The target is a DUF469 domain-containing protein from Burkholderiales, and the sequence used here may be just one domain of it. The binder is a nanobody of 119 residues.

Target sequence: MTKHRSRRQRKKLHVGEFQEFGFAFKTQLKDGAREEVFVDALLEEVIEPNGLEFGGWANGGFITKSERGSVSAEDRTALIDWLRARSDVASARVSELVDAWYTDFVTEDALAPVVG

Starting nanobody: QVQLVESGGGLVQAGGSLRLSCTASGRTDDISTRAWFRQAPGKEREFLATVTLKPPFAYYMDSVKGRFTISRDKGKNTVYLQMDSLKPEDTAVYYCTARPYSQYGEKYWGQGTQVTVSS

Predicted starting complex, target first:
Amino acid sequence: MTKHRSRRQRKKLHVGEFQEFGFAFKTQLKDGAREEVFVDALLEEVIEPNGLEFGGWANGGFITKSERGSVSAEDRTALIDWLRARSDVASARVSELVDAWYTDFVTEDALAPVVG
Amino acid sequence: QVQLVESGGGLVQAGGSLRLSCTASGRTDDISTRAWFRQAPGKEREFLATVTLKPPFAYYMDSVKGRFTISRDKGKNTVYLQMDSLKPEDTAVYYCTARPYSQYGEKYWGQGTQVTVSS
Repeated sequence: MTKHRSRRQRKKLHVGEFQEFGFAFKTQLKDGAREEVFVDALLEEVIEPNGLEFGGWANGGFITKSERGSVSAEDRTALIDWLRARSDVASARVSELVDAWYTDFVTEDALAPVVG
Repeated sequence: QVQLVESGGGLVQAGGSLRLSCTASGRTDDISTRAWFRQAPGKEREFLATVTLKPPFAYYMDSVKGRFTISRDKGKNTVYLQMDSLKPEDTAVYYCTARPYSQYGEKYWGQGTQVTVSS
């Protein structure tokens, strides 16, 4: 007979109802764009206002919720809309929501084009 | 208020491996992410890899994915860059960085450590 994990164990392991999701994105900036300006704008205009955390640089990265919990579809849409509005982005691709704790990497094929 | 010290650089033959270390000291409780950059002679500084704190998610440039691995020792405020299958084009000064929660951008930079890959 298979034993089930307790609620405490599921919360500790970030699985089941305590699973947390994030998403990845990849960008290529236009020639002459300043990477530091792009990253600072991303942090100020998308990451901080939405309670998110960003691990990456101007060429892409991974976004999670800064508190316990998952990014939302609205958080993903906010990034996509922001990228489309940027004048310094040549192309961008964004993944679906993936497990933030147990995903090792997101392959290129898992990112859908959203700009360019 | 945060100091970063890289170590582990040196001369290695192509195909070889090196492990870089970066230890943070000072007021490290505000640090959200750690990263590695490099700069080859005559080239612009290049981002390589980053790792977040919670969850500890790593992100890599495609050019180093599968060859380089970023990791951290939470108890020692140390991040590592394991570099395998090194190529002459990996020759550069390697910098570790830290991004605080309270300020934008990579505020803290180490002094750099030289990696030279001979053919």

The site spans an acidic helix (target D40, L43, E44), glycine-rich strands (target E53 to W57 and G60 to K65), and nearby loops that include target E20 and W101. The nanobody meets it mainly with CDR2, CDR3 and part of its framework.

All structures and changes in binding described here come from computation, not experiment. Each step mutates the baseline, meaning the best design so far, and is judged against it. Numbering runs sequentially along each chain instead of following an antibody scheme, and residues belong to the nanobody unless marked as the target's.

## Step 1: F57Y

F57Y, in CDR2, is predicted to be advantageous. Both rings pack against target F62, so the aromatic contact survives the addition of a hydroxyl. No new hydrogen bond appears, and F47 and T50 lose some packing on the target's glycines, leaving the gain unexplained by the contacts. Y57 enters the baseline.

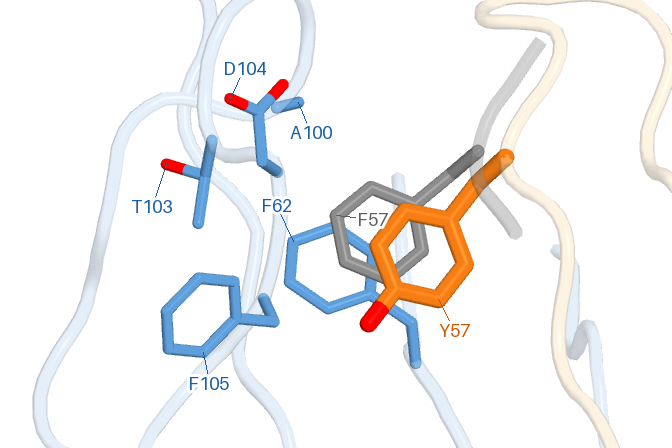
F57Y near target F62, T103 and F105, with the old side chain gray, the new one orange and target residues blue. In every panel, a dashed line is a polar contact in that particular model; the text counts only contacts that most of the models share.

## Step 2: Y57V and Y59L

Together, the CDR2 mutations Y57V and Y59L are predicted to be damaging. V57 no longer reaches target F62. Y59 lies across target G56, N59, G60 and G61 and hydrogen bonds to the backbone of target N59, whereas leucine keeps only target G61. Flat rings probably cover this surface better than branched side chains, though the two losses cannot be separated. Both tyrosines stay.

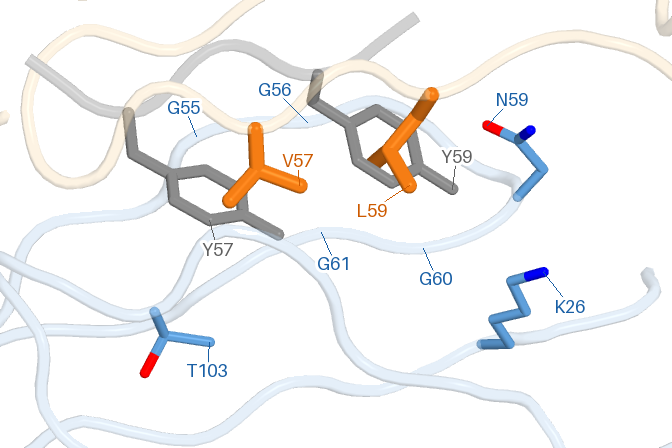
Y59L and Y57V beside target G56, N59, G60, G61 and T103.

## Step 3: G105E

In CDR3, G105E is predicted to be severely damaging. The glycine only grazes target D40 and L43, and the glutamate only grazes target D40, so little contact changes. A plausible cause is the negative charge placed beside an already acidic helix. G105 is retained.

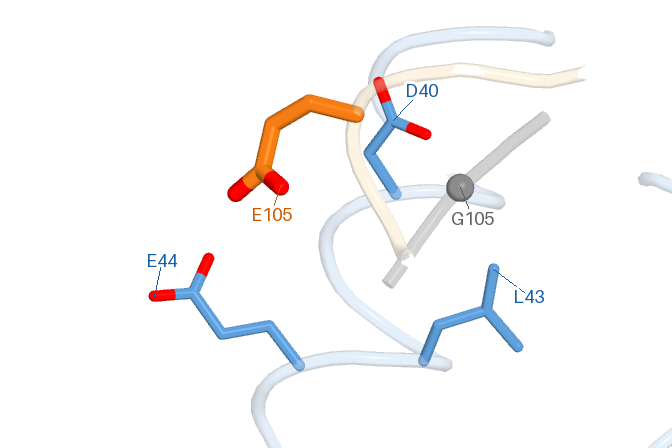
G105E next to target D40, L43 and E44.

## Step 4: T50S and L53Y

Combining T50S and L53Y in CDR2 is predicted to be damaging. T50 packs on target G56 and hydrogen bonds to its backbone, while serine, one methyl group smaller, scarcely reaches it. Neither residue at 53 has a steady contact. The loss at 50 is the more visible explanation, but it is not tested alone, and neither mutation is kept.

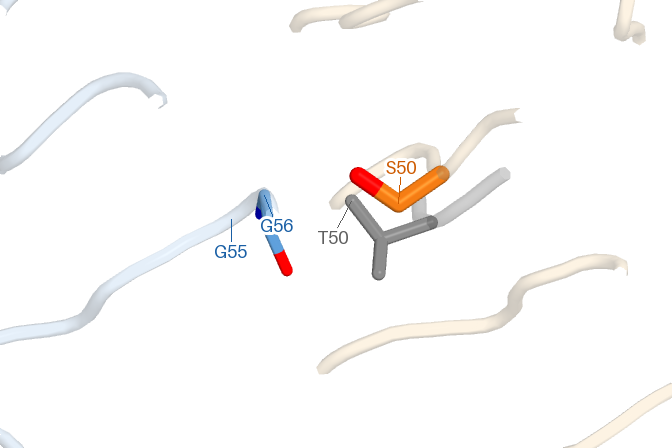
T50S opposite target G55 and G56.

## Step 5: T52L and Y104T

T52L in CDR2 with Y104T in CDR3 is predicted to be advantageous. Where T52 only brushes the strand, leucine packs on target G55, perhaps filling space that the glycine leaves open. T104 keeps target E44 but gives up the tyrosine's contacts with target D40 and L43. Elsewhere, T50 regains target G55 and Y101 packs on target E53. Both mutations join the baseline and share the credit.

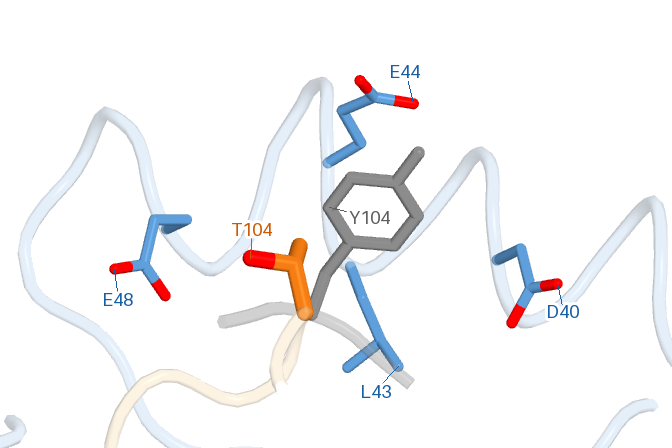
Y104T beside target D40, L43, E44 and E48.

## Step 6: T50N

The CDR2 mutation T50N is predicted to be tolerated, with no clear change. Threonine packs on target G55 and G56; asparagine packs on the latter and hydrogen bonds to its backbone. Y57 picks up target G55, while D62 loses its salt bridge to target K26. These trades may cancel, and the baseline keeps T50.

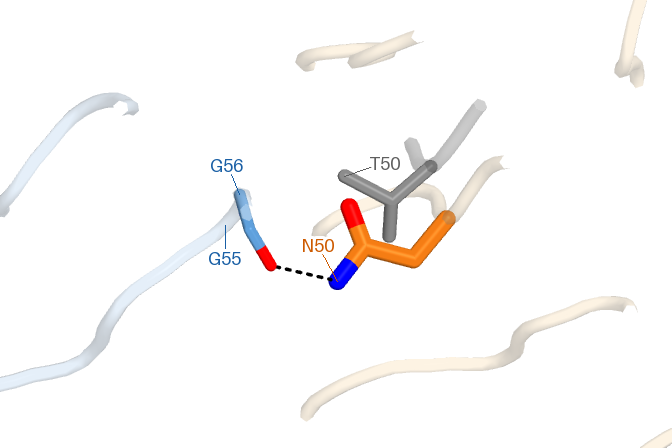
T50N facing target G55 and G56.

## Step 7: S32G

S32G, in CDR1, is predicted to be damaging. Serine makes only a glancing contact with target E53, and glycine has no steady partner. So small a loss hardly explains the result, although glycine might also loosen the loop. S32 remains.

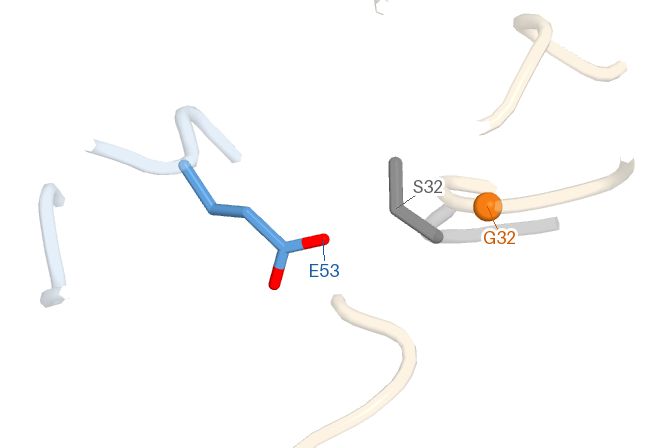
S32G near target E53.

## Step 8: Y59G and Q103R

Pairing Y59G in CDR2 with Q103R in CDR3 is predicted to be severely damaging. Glycine loses all of the tyrosine's packing and its hydrogen bond to target N59. R103 gains packing on target L43 and E48 and a backbone hydrogen bond to the latter, but the whole pose shifts, and P55 leaves target T64 and A100. Removing Y59 is the likelier cause, although arginine may contribute. The baseline is unchanged.

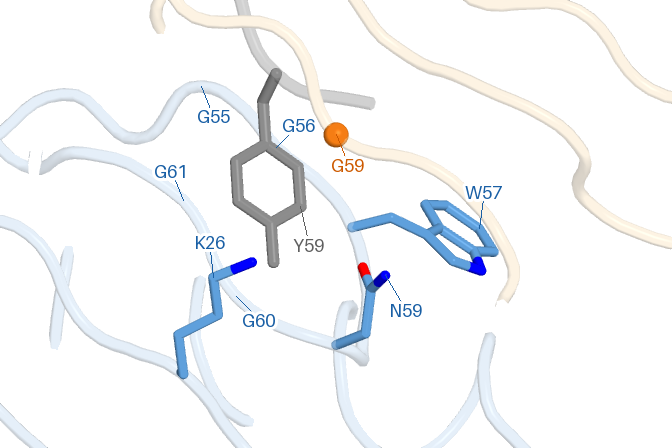
Y59G over target K26, G56, N59, G60 and G61.

## Step 9: L52I and Y101V

L52I in CDR2 and Y101V in CDR3 are together predicted to be tolerated. Isoleucine packs on target G55 as leucine does, suggesting that either hydrophobic shape fits. Valine loses the tyrosine's contact with target E53, but Q103 takes up that residue and K54 forms a salt bridge with target E20, which may compensate. Neither mutation is adopted.

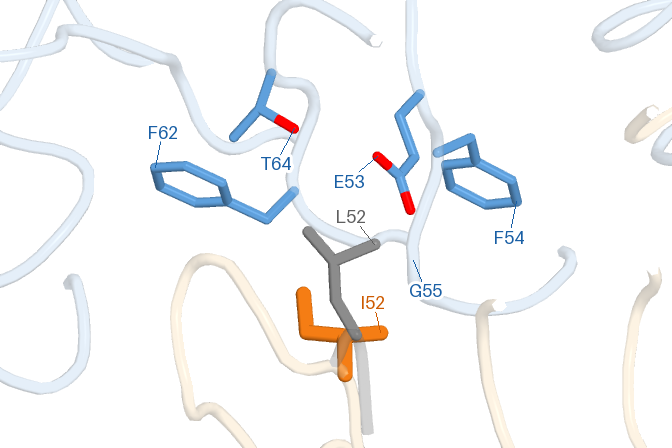
L52I among target E53, F54, G55, F62 and T64.

## Step 10: T33L

In CDR1, T33L is predicted to be severely damaging. Threonine lightly touches target F54 and G55, while leucine has no steady contact. Further away, Y59 loses its hydrogen bond to target N59 and Y101 leaves target E53, though L52 and Q103 gain contacts. The larger side chain may disturb how the loops sit together, an indirect effect. T33 stays.

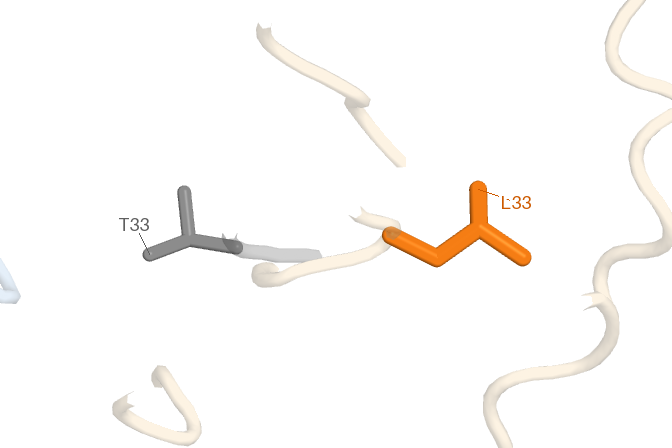
T33L, with the old binder laid onto the new pose and no target residue close enough to draw.

## Step 11: P55V and T104L

P55V in CDR2 plus T104L in CDR3 is predicted to be advantageous. Valine keeps the proline's hydrophobic packing on target A100 and W101 but drops target T64, and L104 loses the contact with target E44. The gains lie elsewhere: K54 forms a salt bridge with target E20 and a hydrogen bond to the backbone of target K65, and S32 packs on target E53. Replacing the rigid proline may let its neighbour settle into place, though this is not isolated. Both mutations are carried forward.

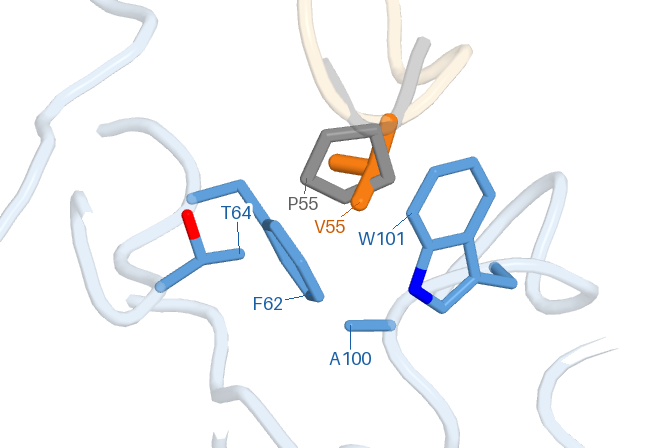
P55V near target F62, T64, A100 and W101.

## Step 12: Y57F and Y101R

Y57F and Y101R, made together, are predicted to be tolerated. F57 keeps target F62 and T103 and adds target F105. R101 gives up the tyrosine's hydrogen bond to target E53 and its packing on target E53 and S66, while Q103 and L104 gain contacts with target E48 and E44, respectively. Opposing effects could be hidden in this pair, and the baseline keeps both tyrosines.

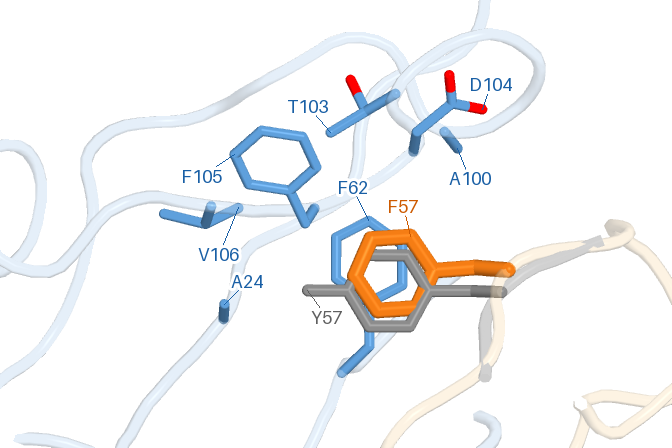
Y57F beside target F62, T103 and F105.

## Step 13: K54R

K54R, in CDR2, is predicted to be advantageous. Lysine already forms a salt bridge with target E20 and hydrogen bonds to the backbone of target K65 and E67. Arginine keeps these, adds a salt bridge to target E53, and packs on target S66 and E67 in place of target W101. Its broad guanidinium group can engage several acceptors at once, which probably suits this acidic patch. R54 becomes part of the baseline.

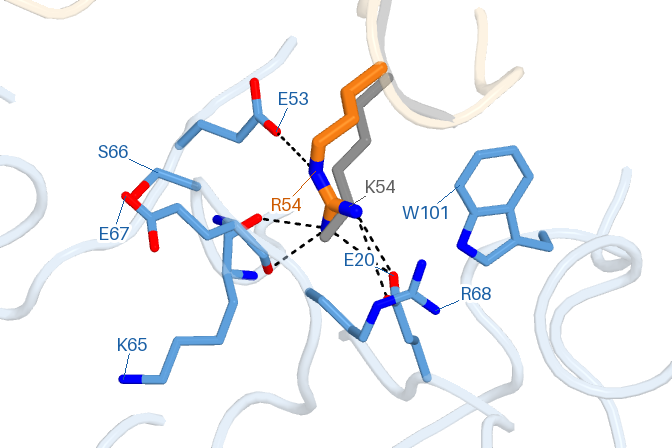
K54R among target E20, E53, K65, S66, E67 and W101.

## Step 14: R54G

At the same position, R54G is predicted to be damaging. Both salt bridges and the contacts with target K65 to E67 disappear, leaving a backbone hydrogen bond to target E53. New packing by F47 and L52 does not make up the difference, which supports a real role for the charged side chain in the model. R54 is retained.

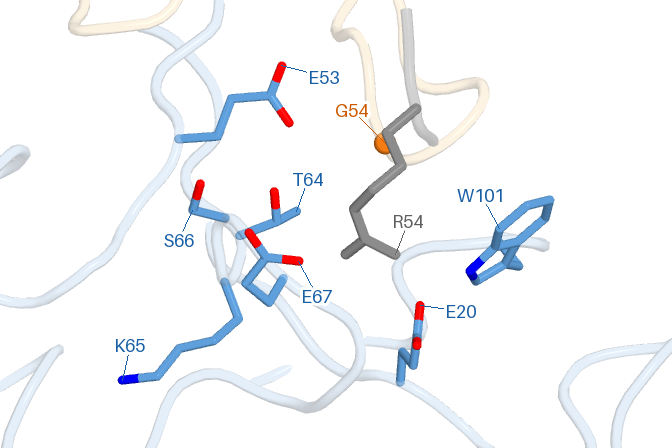
R54G near target E20, E53, K65, S66 and E67.

## Step 15: Y101R

On its own, the CDR3 mutation Y101R is predicted to be tolerated. A salt bridge to target E53 replaces the tyrosine's hydrogen bond to that residue and its packing on target E53 and S66. The exchange seems even, so the baseline keeps Y101.

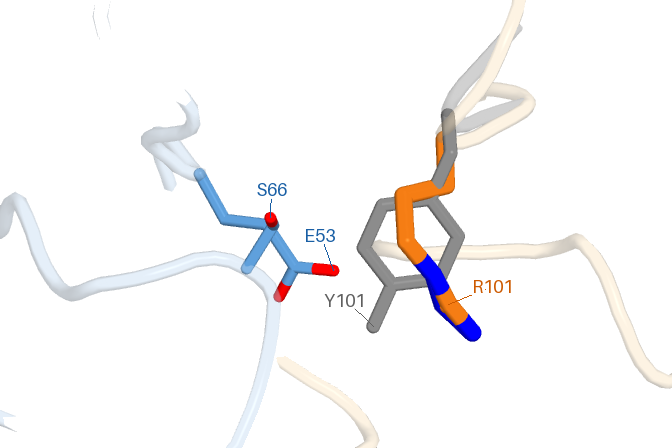
Y101R beside target E53 and S66.

## Step 16: L104T

Returning to threonine with L104T is predicted to be tolerated. In the current baseline, leucine packs on target L43 and E44, whereas threonine has no steady contact. That packing therefore seems to add little, hinting that P55V mattered more in step 11. L104 stays.

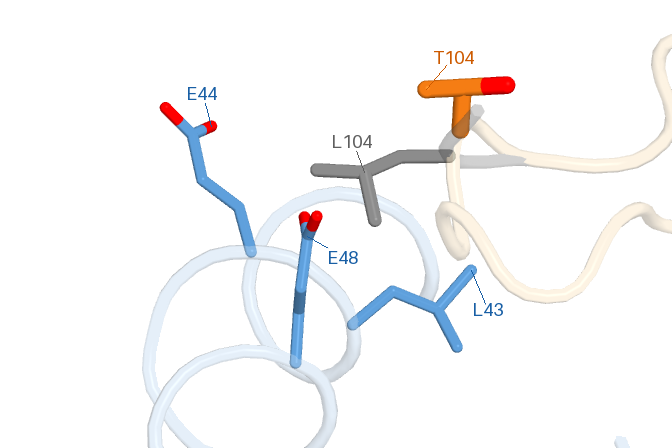
L104T next to target L43, E44 and E48.

## Step 17: Q103D

Q103D, in CDR3, is predicted to be tolerated. Neither side chain holds a steady contact, so the added negative charge probably sits too far from the target's acidic residues to matter. The baseline is unchanged.

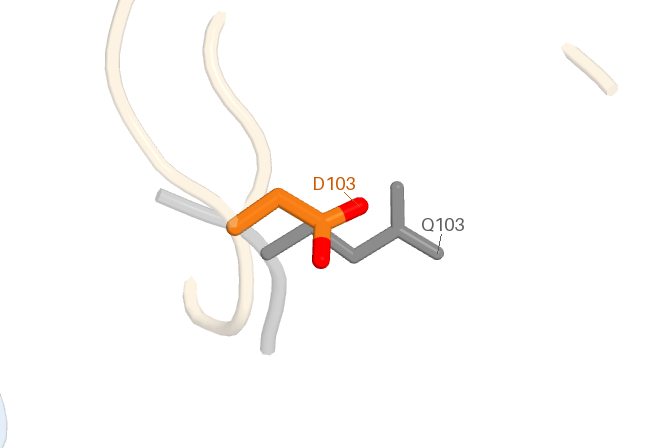
Q103D, with no target residue close enough to draw.

## Step 18: Y101R and G105T

The CDR3 pair Y101R and G105T is predicted to be tolerated. R101 again forms a salt bridge with target E53, and T105 packs on target D40, which glycine only grazes. A small neutral side chain evidently fits here, suggesting that glutamate's charge or length caused the damage in step 3. Neither mutation is carried forward.

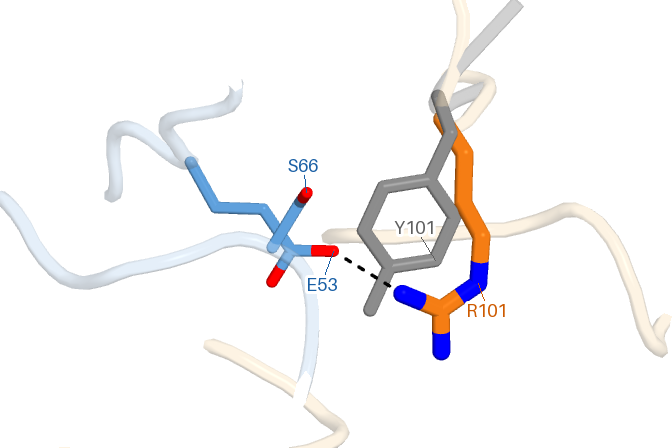
Y101R near target E53 and S66.

## The resulting design

The best design is the baseline reached in step 13, carrying T52L, K54R, P55V, F57Y and Y104L. It is predicted to bind far better than the starting nanobody, and its interface is modelled with confidence.

Final nanobody: QVQLVESGGGLVQAGGSLRLSCTASGRTDDISTRAWFRQAPGKEREFLATVLLRVPYAYYMDSVKGRFTISRDKGKNTVYLQMDSLKPEDTAVYYCTARPYSQLGEKYWGQGTQVTVSS

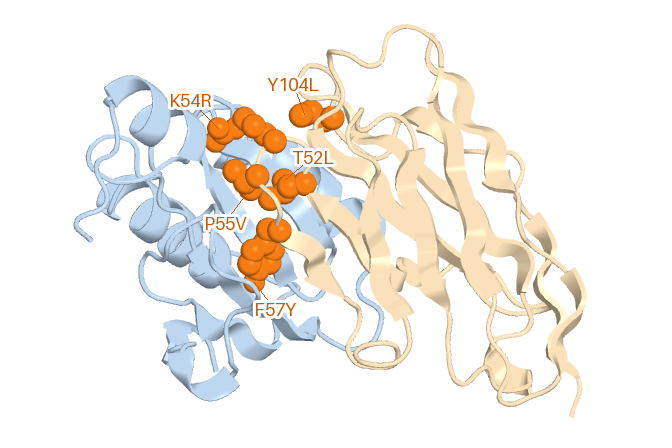
The final complex, with the target pale blue, the binder pale orange and the side chains that differ from the start as orange spheres.

## What this target wants from a binder

The predictions favor an interface centred on CDR2. Arginine is preferred at 54, where it bridges target E20 and E53 and bonds to nearby backbone. Aromatic rings suit 57, against target F62, and 59, where tyrosine covers the target's glycines and bonds to target N59. Leucine or isoleucine fits at 52 over target G55, valine at 55 against target A100 and W101, and threonine or asparagine at 50, although the evidence at 52 and 55 comes from paired mutations.

Around this core, F37, F47 and E106 pack on target W57, R99 hydrogen bonds to the backbone of target F54 and G56, and R45 and D62 form salt bridges with target E36 and K26. These positions are never mutated, so their importance is inferred from contacts alone. Positions 101, 103 and 104 appear more permissive.

The predictions argue against glutamate at 105 beside the acidic helix, glycine at 54, and replacing the small CDR1 residues with glycine at 32 or leucine at 33. They also disfavor the pairs that remove the ring at 59 or combine serine at 50 with tyrosine at 53.